The target is a minor tail protein from Anatolevirus, or possibly one domain of it: MTISAKPAIIFADIVLSVGRETRIGFRLFDRERTPIDVSGARASITVTDRHKALLLTAEGVAQDNTVMFFLESPQTVPDVGEYVATIDQNPFNQPRVAQGLVRFDRTATR

The starting design is a 75-residue minibinder: SEPILFAKFDGDADLEEVIDETIEEMFDILDESEEEEGTVIANLTEEENPGNKVYIFVQRFEDGIILVHIVEILN

Co-folded model of the target and the binder:
Amino acid sequence: MTISAKPAIIFADIVLSVGRETRIGFRLFDRERTPIDVSGARASITVTDRHKALLLTAEGVAQDNTVMFFLESPQTVPDVGEYVATIDQNPFNQPRVAQGLVRFDRTATR
Amino acid sequence: SEPILFAKFDGDADLEEVIDETIEEMFDILDESEEEEGTVIANLTEEENPGNKVYIFVQRFEDGIILVHIVEILN
Repeated sequence: MTISAKPAIIFADIVLSVGRETRIGFRLFDRERTPIDVSGARASITVTDRHKALLLTAEGVAQDNTVMFFLESPQTVPDVGEYVATIDQNPFNQPRVAQGLVRFDRTATR
Repeated sequence: SEPILFAKFDGDADLEEVIDETIEEMFDILDESEEEEGTVIANLTEEENPGNKVYIFVQRFEDGIILVHIVEILN
């Protein structure tokens, strides 16, 4: 993993529950495991299918060292999608970008 | 290759406490690595309700930042 000068990019896959709410928390720590304060940062996430068609988008809630997303997946989704999440105004004066694959979990679908 | 923890939790457990304890264990696993970067994964499932799951990822990056991300799929 390499973090560029602009922006810092993190590759991490996530899971969303189909047809219900999934909570995704991102917690940030420095090398000494000290929490990094991201309070007041603007955070957003965009989830698409593999053809870049929008499936959902949401704003995150940033408090202390945590950014929390509360995501409701649509009923009709592929098995795998993609996402990009951004956290602006982090303490490094550079946006953090997390991106990766989304696995849509149907085990609790009704 | 990434170390993966698998664990179950009781439905009446304090899930936040379980997550925090798991993260500490994952930090210990990460510390055993000699590499600057590393990832540890935990897959937690509720004993009696397997649709209730928690995925935890602990990642150390080259710049020293550690990201923990937690995906909670709860009924």

The site lies along a target strand, which pairs with the binder's fourth strand through backbone hydrogen bonds at target Arg23, Gly25, Arg27 and Phe29, and at Arg31 in the loop beyond. The binder's first helix meets target Arg27, Phe29 and Arg33, while its third strand reaches target Ile10 and Val15.

All structures and binding outcomes here are computed, and none has been measured. Each round makes substitutions in the template, meaning the best design so far.

Is the binder weaker or stronger with E62D, which shortens a loop glutamate that only grazes target Arg31?

Neither, by prediction, so the template stays. Asp62 keeps the negative charge and the same faint contact. Binder Tyr55, Leu67 and Val71 lose some packing, at no apparent cost.

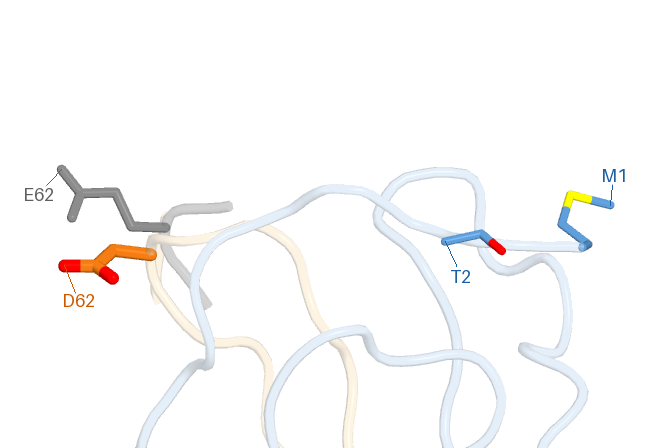
E62D is shown with target Met1 and Thr2, with the old side chain gray, the new one orange and target residues blue. Here and below, any dashes link polar atoms that lie close in one sampled model; the text counts only contacts that most of the models share.

Is I66V, which trims a fourth-strand isoleucine that both pairs with and rests against target Phe29, an upgrade?

No, it is a predicted downgrade and is dropped. Val66 keeps the backbone hydrogen bond but loses the packing, probably because it is a carbon shorter. Binder Asp63 and Ile65 also lose their contacts with target Arg96, and Ile73 comes off target Val15.

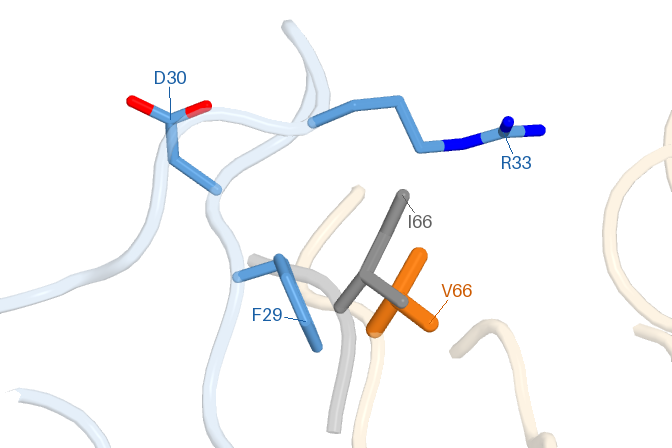
I66V is shown with target Phe29, Asp30 and Arg33.

Binder Val68 pairs with target Arg27 and leans on Phe29, His69 lies against target Ala12 and Phe26, and Leu74 brushes target Arg20. Do V68W, H69P and L74N undermine the template?

Yes, predicted binding weakens, and they are set aside. The pose shifts, placing Trp68 among target residues including Ile10, Phe26 and Tyr83, without the backbone bond to target Arg27. Pro69 pairs with target Gly25, and Asn74 makes little contact. A bulky ring beside a proline, which lacks a backbone NH, plausibly disturbs the strand pairing, though no single substitution can be blamed.

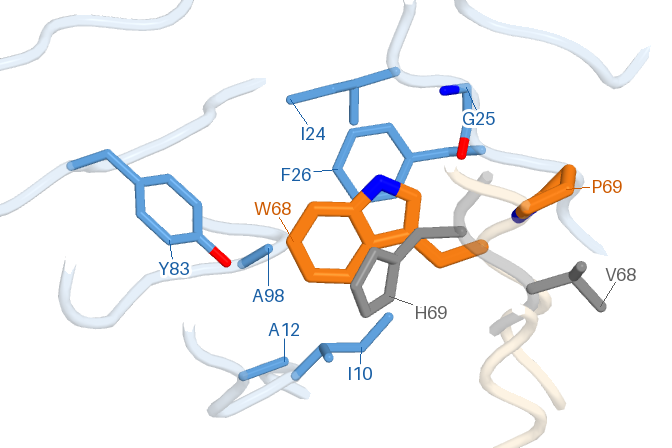
V68W and H69P are shown with target Ile10, Ala12, Ile24, Gly25, Phe26, Tyr83 and Ala98.

Where does I65E belong, replacing a fourth-strand isoleucine that contacts target Phe92 and Arg96: stronger binder, weaker binder or no change?

No change is predicted, and Ile65 stays. Glu65 forms a salt bridge with target Arg96 as binder Asp63 loses its own, and binder Glu72 gains one with target Arg23. The new charge pairs may roughly offset what is lost.

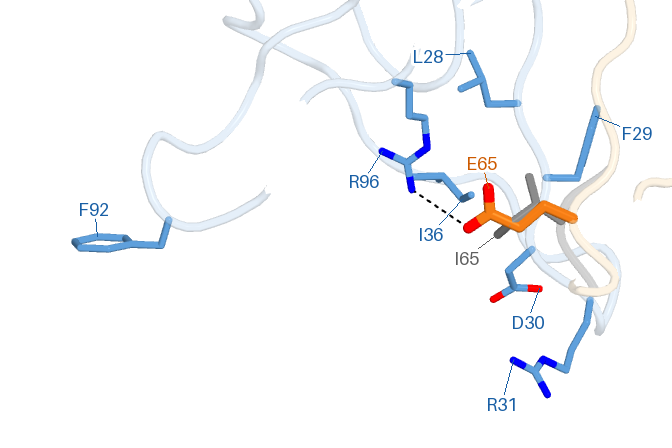
I65E is shown with target Leu28, Phe29, Asp30, Arg31, Ile36, Phe92 and Arg96.

Is there any binding penalty from D31F and G64Y, where the helix's Asp31 forms a salt bridge with target Arg33 and the fourth strand's Gly64 pairs with target Arg31?

None is predicted, and no bonus either, so neither is kept. Phe31 lies against target Arg33, while Tyr64 gives up the strand pairing for hydrogen bonds to target Ser4 and the backbone of Lys6. This looks like an even exchange of contacts.

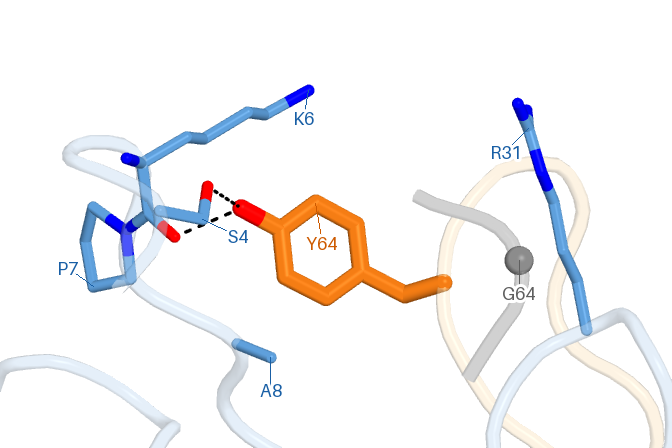
G64Y is shown with target Ser4, Lys6, Pro7, Ala8 and Arg31.

Is the binder weaker or stronger with I65A, which removes most of the side chain touching target Phe92 and Arg96?

Neither, in the model, and the template stands. Ala65 only skims the target and binder Gly64 loses its backbone bond to target Arg31, while binder Glu72 gains packing and a salt bridge with target Arg23. With both alanine and glutamate tolerated, position 65 seems not to need a large hydrophobic group.

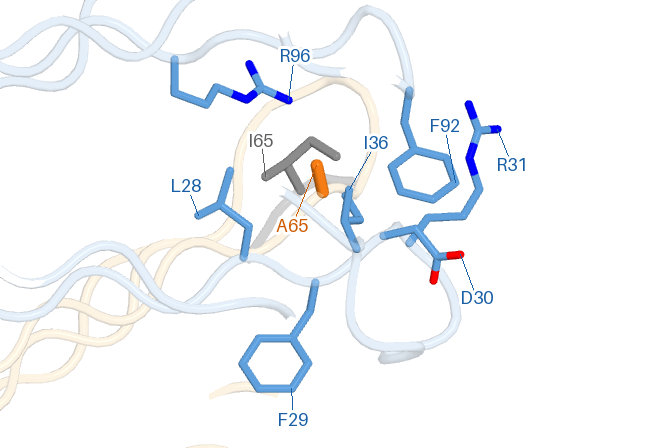
I65A is shown with target Leu28, Phe29, Asp30, Arg31, Ile36, Phe92 and Arg96.

The helix's Phe27 sits against target Phe29 and Arg33, the third strand's Phe61 against target Ile10, and Ile65 against target Phe92 and Arg96. Are F27M, F61D and I65F an upgrade?

No, they are a predicted sideways move and are not adopted. Met27 preserves the helix's packing, Asp61 hardly reaches target Ile10, and Phe65 turns to target Asp30 and Ile36. Binder Ile23 also settles against target Arg27, so gains may be masking losses.

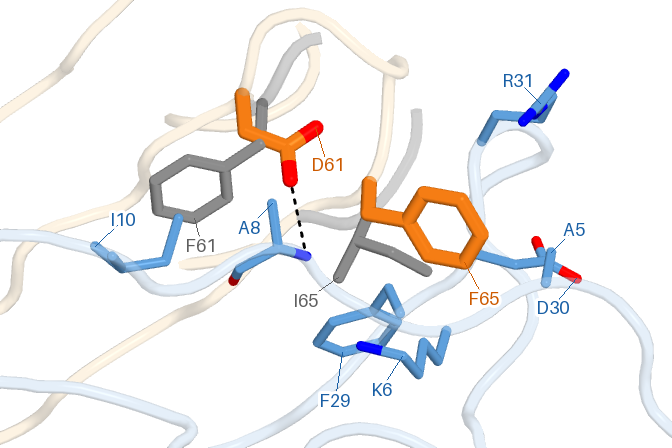
I65F and F61D are shown with target Ala5, Lys6, Ala8, Ile10, Phe29, Asp30 and Arg31.

Does L74R, at a leucine in the binder's tail that scarcely meets target Arg20, undermine the template?

No, predicted binding keeps pace, and Leu74 remains. Arg74 makes a backbone hydrogen bond to target Arg20. Neither side chain does much packing, which may be why an added charge matters so little here.

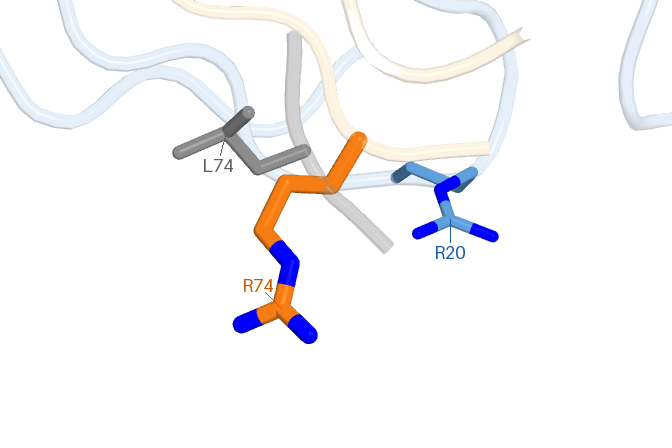
L74R is shown with target Arg20.

Binder Phe27 contacts target Phe29 and Arg33, Phe57 on the third strand grazes target Asp13, and His69 rests on target Ala12 and Phe26. Do F27L, F57L and H69D give a stronger binder, a weaker binder or no change?

A weaker binder is predicted, and it is discarded. The model finds no reliable pose, so new contacts cannot be described. One possible cause is the cost of burying aspartate's charge against a nonpolar patch, but the loss of two phenyl rings could also contribute.

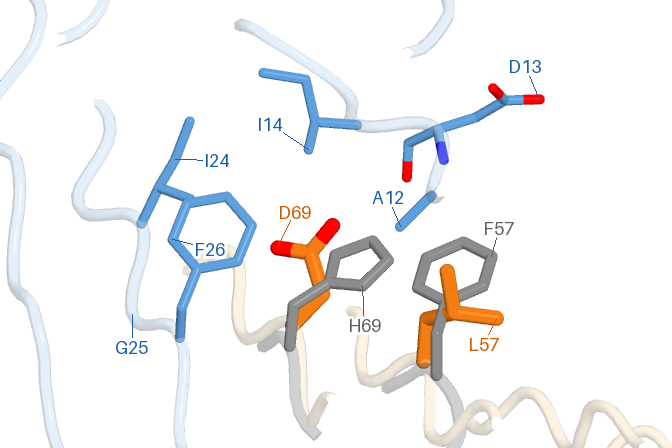
H69D and F57L are shown with target Ala12, Asp13, Ile14, Ile24, Gly25 and Phe26.

Is there any binding penalty from V71T, at a fourth-strand valine nestled against target Val15 and Ile24?

None; it is a predicted bonus, and Thr71 joins the template. Threonine keeps valine's branched, strand-friendly shape but swaps a methyl for a hydroxyl. It makes only light contact with target Ile14, Val15, Thr22, Arg23 and Ile24, so the contacts do not explain the gain.

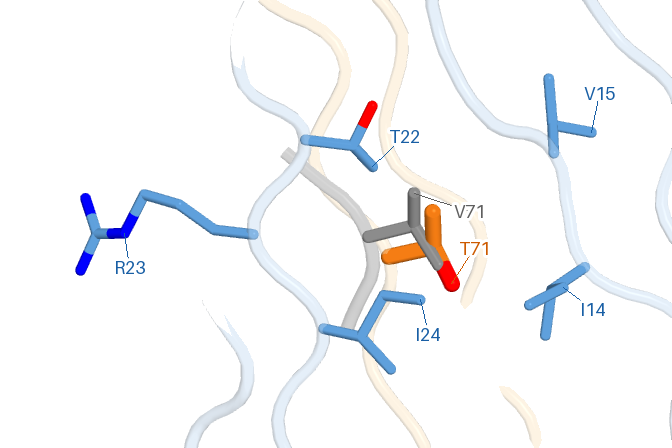
V71T is shown with target Ile14, Val15, Thr22, Arg23 and Ile24.

Is the binder weaker or stronger with Q59F and G64D, given that the third strand's Gln59 now just brushes target Ile10 and Phe11, and Gly64 pairs with target Arg31?

Weaker, by prediction, so both are dropped. Phe59 gains packing against target Ile10 and Ala12, and Asp64 keeps the backbone bond, leaving the decline unexplained by contacts. Extra hydrophobic packing does not guarantee a better result.

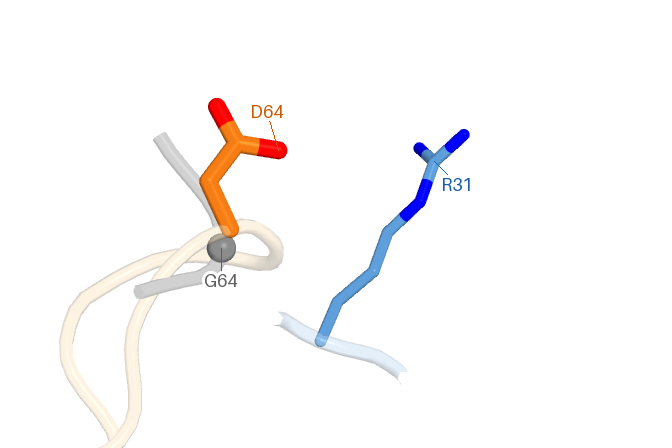
G64D is shown with target Arg31.

Are I19G and F61K an upgrade, replacing a helix isoleucine that grazes target Arg27 and the phenylalanine that covers target Ile10?

No, they are a large predicted downgrade, with no dependable pose, and the template stays. Glycine may destabilize the helix and remove support within the binder's fold. Position 61 accepts a charged residue in the combination containing F61D, which casts suspicion on I19G without isolating it.

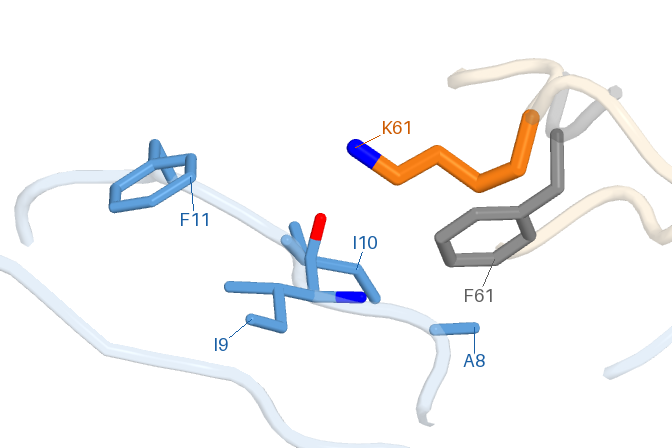
F61K is shown with target Ala8, Ile9, Ile10 and Phe11, with the variant laid onto the template's pose.

Binder Phe61 contacts target Ile10, Val68 pairs with target Arg27 and leans on Phe29, and Thr71 sits loosely near target Val15 and Ile24. Do F61R, V68L and T71N undermine that arrangement?

No, they keep pace in predicted binding, though they are not carried forward. Arg61 still lies against target Ile10 and hydrogen-bonds to the backbone of Ala8. Leu68 keeps the strand pairing and contacts target Arg27 and Phe29, while Asn71 bonds to the backbone of target Val15. These gains may balance losses elsewhere, including the salt bridge from binder Asp63 to target Arg96.

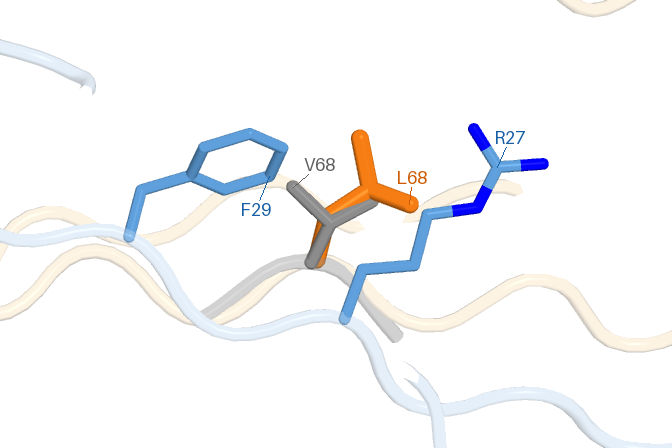
V68L is shown with target Arg27 and Phe29.

On the binder's helix, Ile23 skims target Arg27 and Asp31 forms a salt bridge with target Arg33, while the loop's Asp63 forms another with target Arg96. Do I23V, D31N and D63N count as stronger, weaker or no change?

Stronger, as computed, and all three enter the template. Both salt bridges disappear, leaving Val23, Asn31 and Asn63 in only faint contact with target Arg27, Arg33 and Pro91, respectively. The contacts offer no reason for the gain, but suggest that these bridges are dispensable.

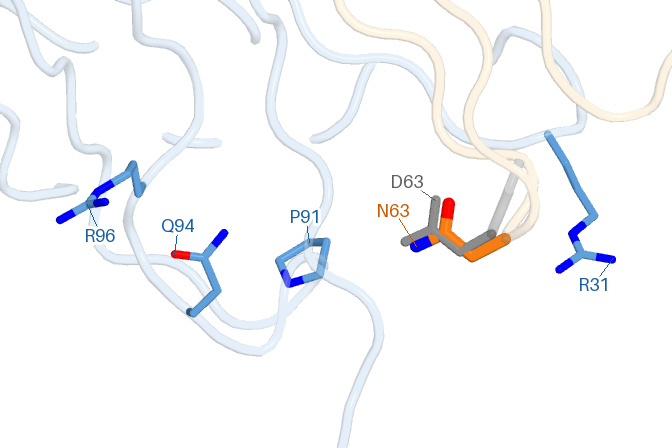
D63N is shown with target Arg31, Pro91, Gln94 and Arg96.

Is there any binding penalty from V23I, N31D and F57H, where Val23 and Asn31 hardly reach target Arg27 and Arg33, and Phe57 now rests on target Ala12?

None; the prediction is a bonus, and this becomes the template. The restored Ile23 presses against target Arg27, Asp31 regains its bridge to target Arg33, and His57 contacts target Ile10. Credit within the round cannot be divided. With the two reversions, however, only D63N and F57H separate this design from the V71T template, so together those two improve predicted binding.

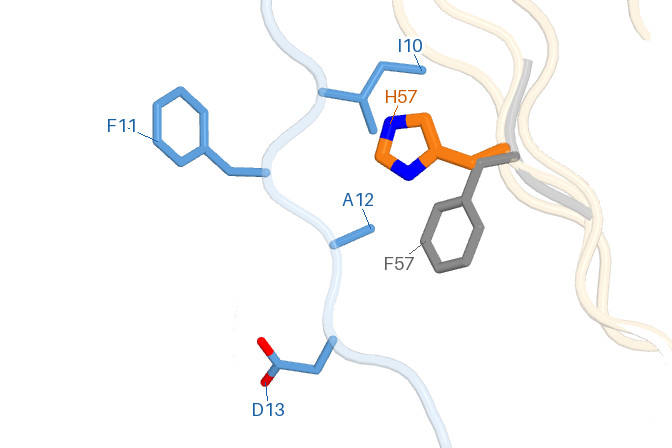
F57H is shown with target Ile10, Phe11, Ala12 and Asp13.

Along the binder's fourth strand, Ile66 pairs with target Phe29, Ile70 pairs with target Gly25 and contacts Arg27, and Ile73 sits on target Val15. Is the binder weaker or stronger with I66L, I70W and I73Y?

Far weaker, by prediction, and none is kept. Leu66 and Trp70 lose their backbone bonds and most of their contact, and binder Gly64 unpairs too, although Tyr73 finds target Ser17 and Arg20. Isoleucine branches next to the backbone and favors strands, so replacing three at once, two with bulky rings, probably disrupts the pairing.

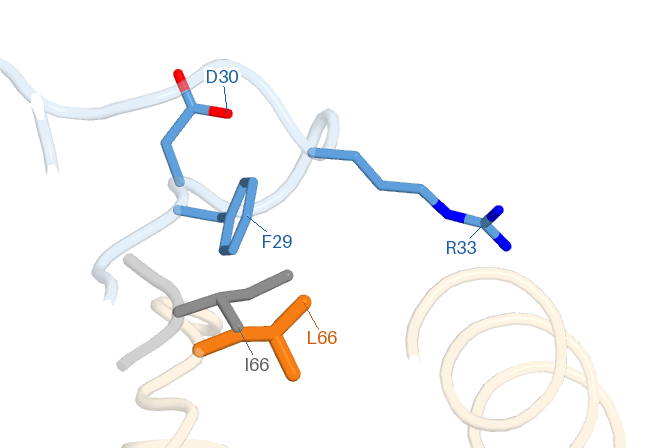
I66L is shown with target Phe29, Asp30 and Arg33.

Are F27M and N75W an upgrade, where Phe27 lies against target Phe29 and Arg33, and the terminal Asn75 now hydrogen-bonds to target Ser17 and touches Ala108?

Yes, they are a predicted upgrade, and both are kept. Met27 retains the old packing and a backbone hydrogen bond to target Arg33. Trp75 spreads across target Ser17, Arg20 and Ala108, with a backbone hydrogen bond to that arginine, and binder Asp28 gains a salt bridge with target Arg33. Tryptophan's broad ring is a plausible contributor, but neither substitution is tested alone.

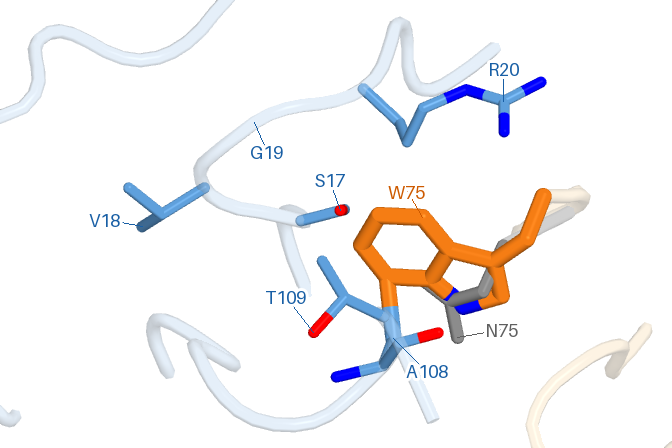
N75W is shown with target Ser17, Val18, Gly19, Arg20, Ala108 and Thr109.

Which design comes out best overall?

It carries F27M, F57H, D63N, V71T and N75W, and is predicted to bind far better than the start, with a confidently modelled interface: SEPILFAKFDGDADLEEVIDETIEEMMDILDESEEEEGTVIANLTEEENPGNKVYIHVQRFENGIILVHITEILW

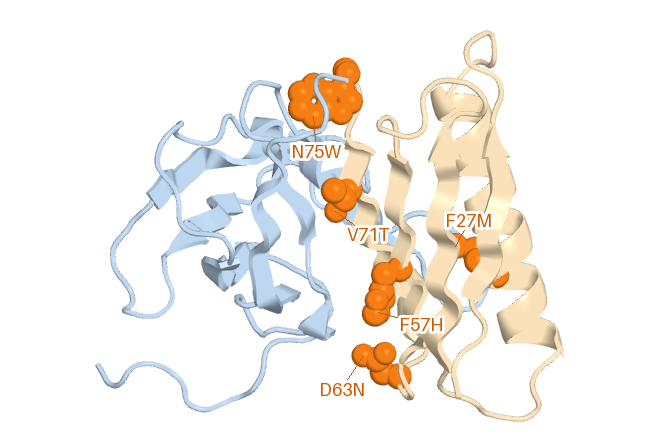
The final complex is shown with the target pale blue, the binder pale orange and the side chains that differ from the start as orange spheres.

What does this target want from a binder?

Above all, the predictions favor an intact paired strand, with binder positions 64, 66, 68, 70 and 72 bonding to the backbones of target Arg31, Phe29, Arg27, Gly25 and Arg23. Medium-sized aliphatic side chains line it in the best design: Ile66 against target Phe29, Val68 and Ile70 against target Arg27, and Ile73 against target Val15. Binder Phe61, Leu67 and His69 cover the nonpolar patch around target Ile10 and Phe26. On the helix, methionine or phenylalanine at 27 covers target Phe29, and acidic residues face target Arg27 and Arg33, though not every salt bridge is needed.

The predictions also favor threonine over valine at 71, His57 together with Asn63, and a terminal Trp75 together with Met27. Binder positions 62, 65 and 74 tolerate the substitutions tried. What they disfavor is shortening Ile66 to valine, combining Phe59 with Asp64, and the combinations that put tryptophan, proline or aspartate into the middle of the paired strand or glycine into the helix.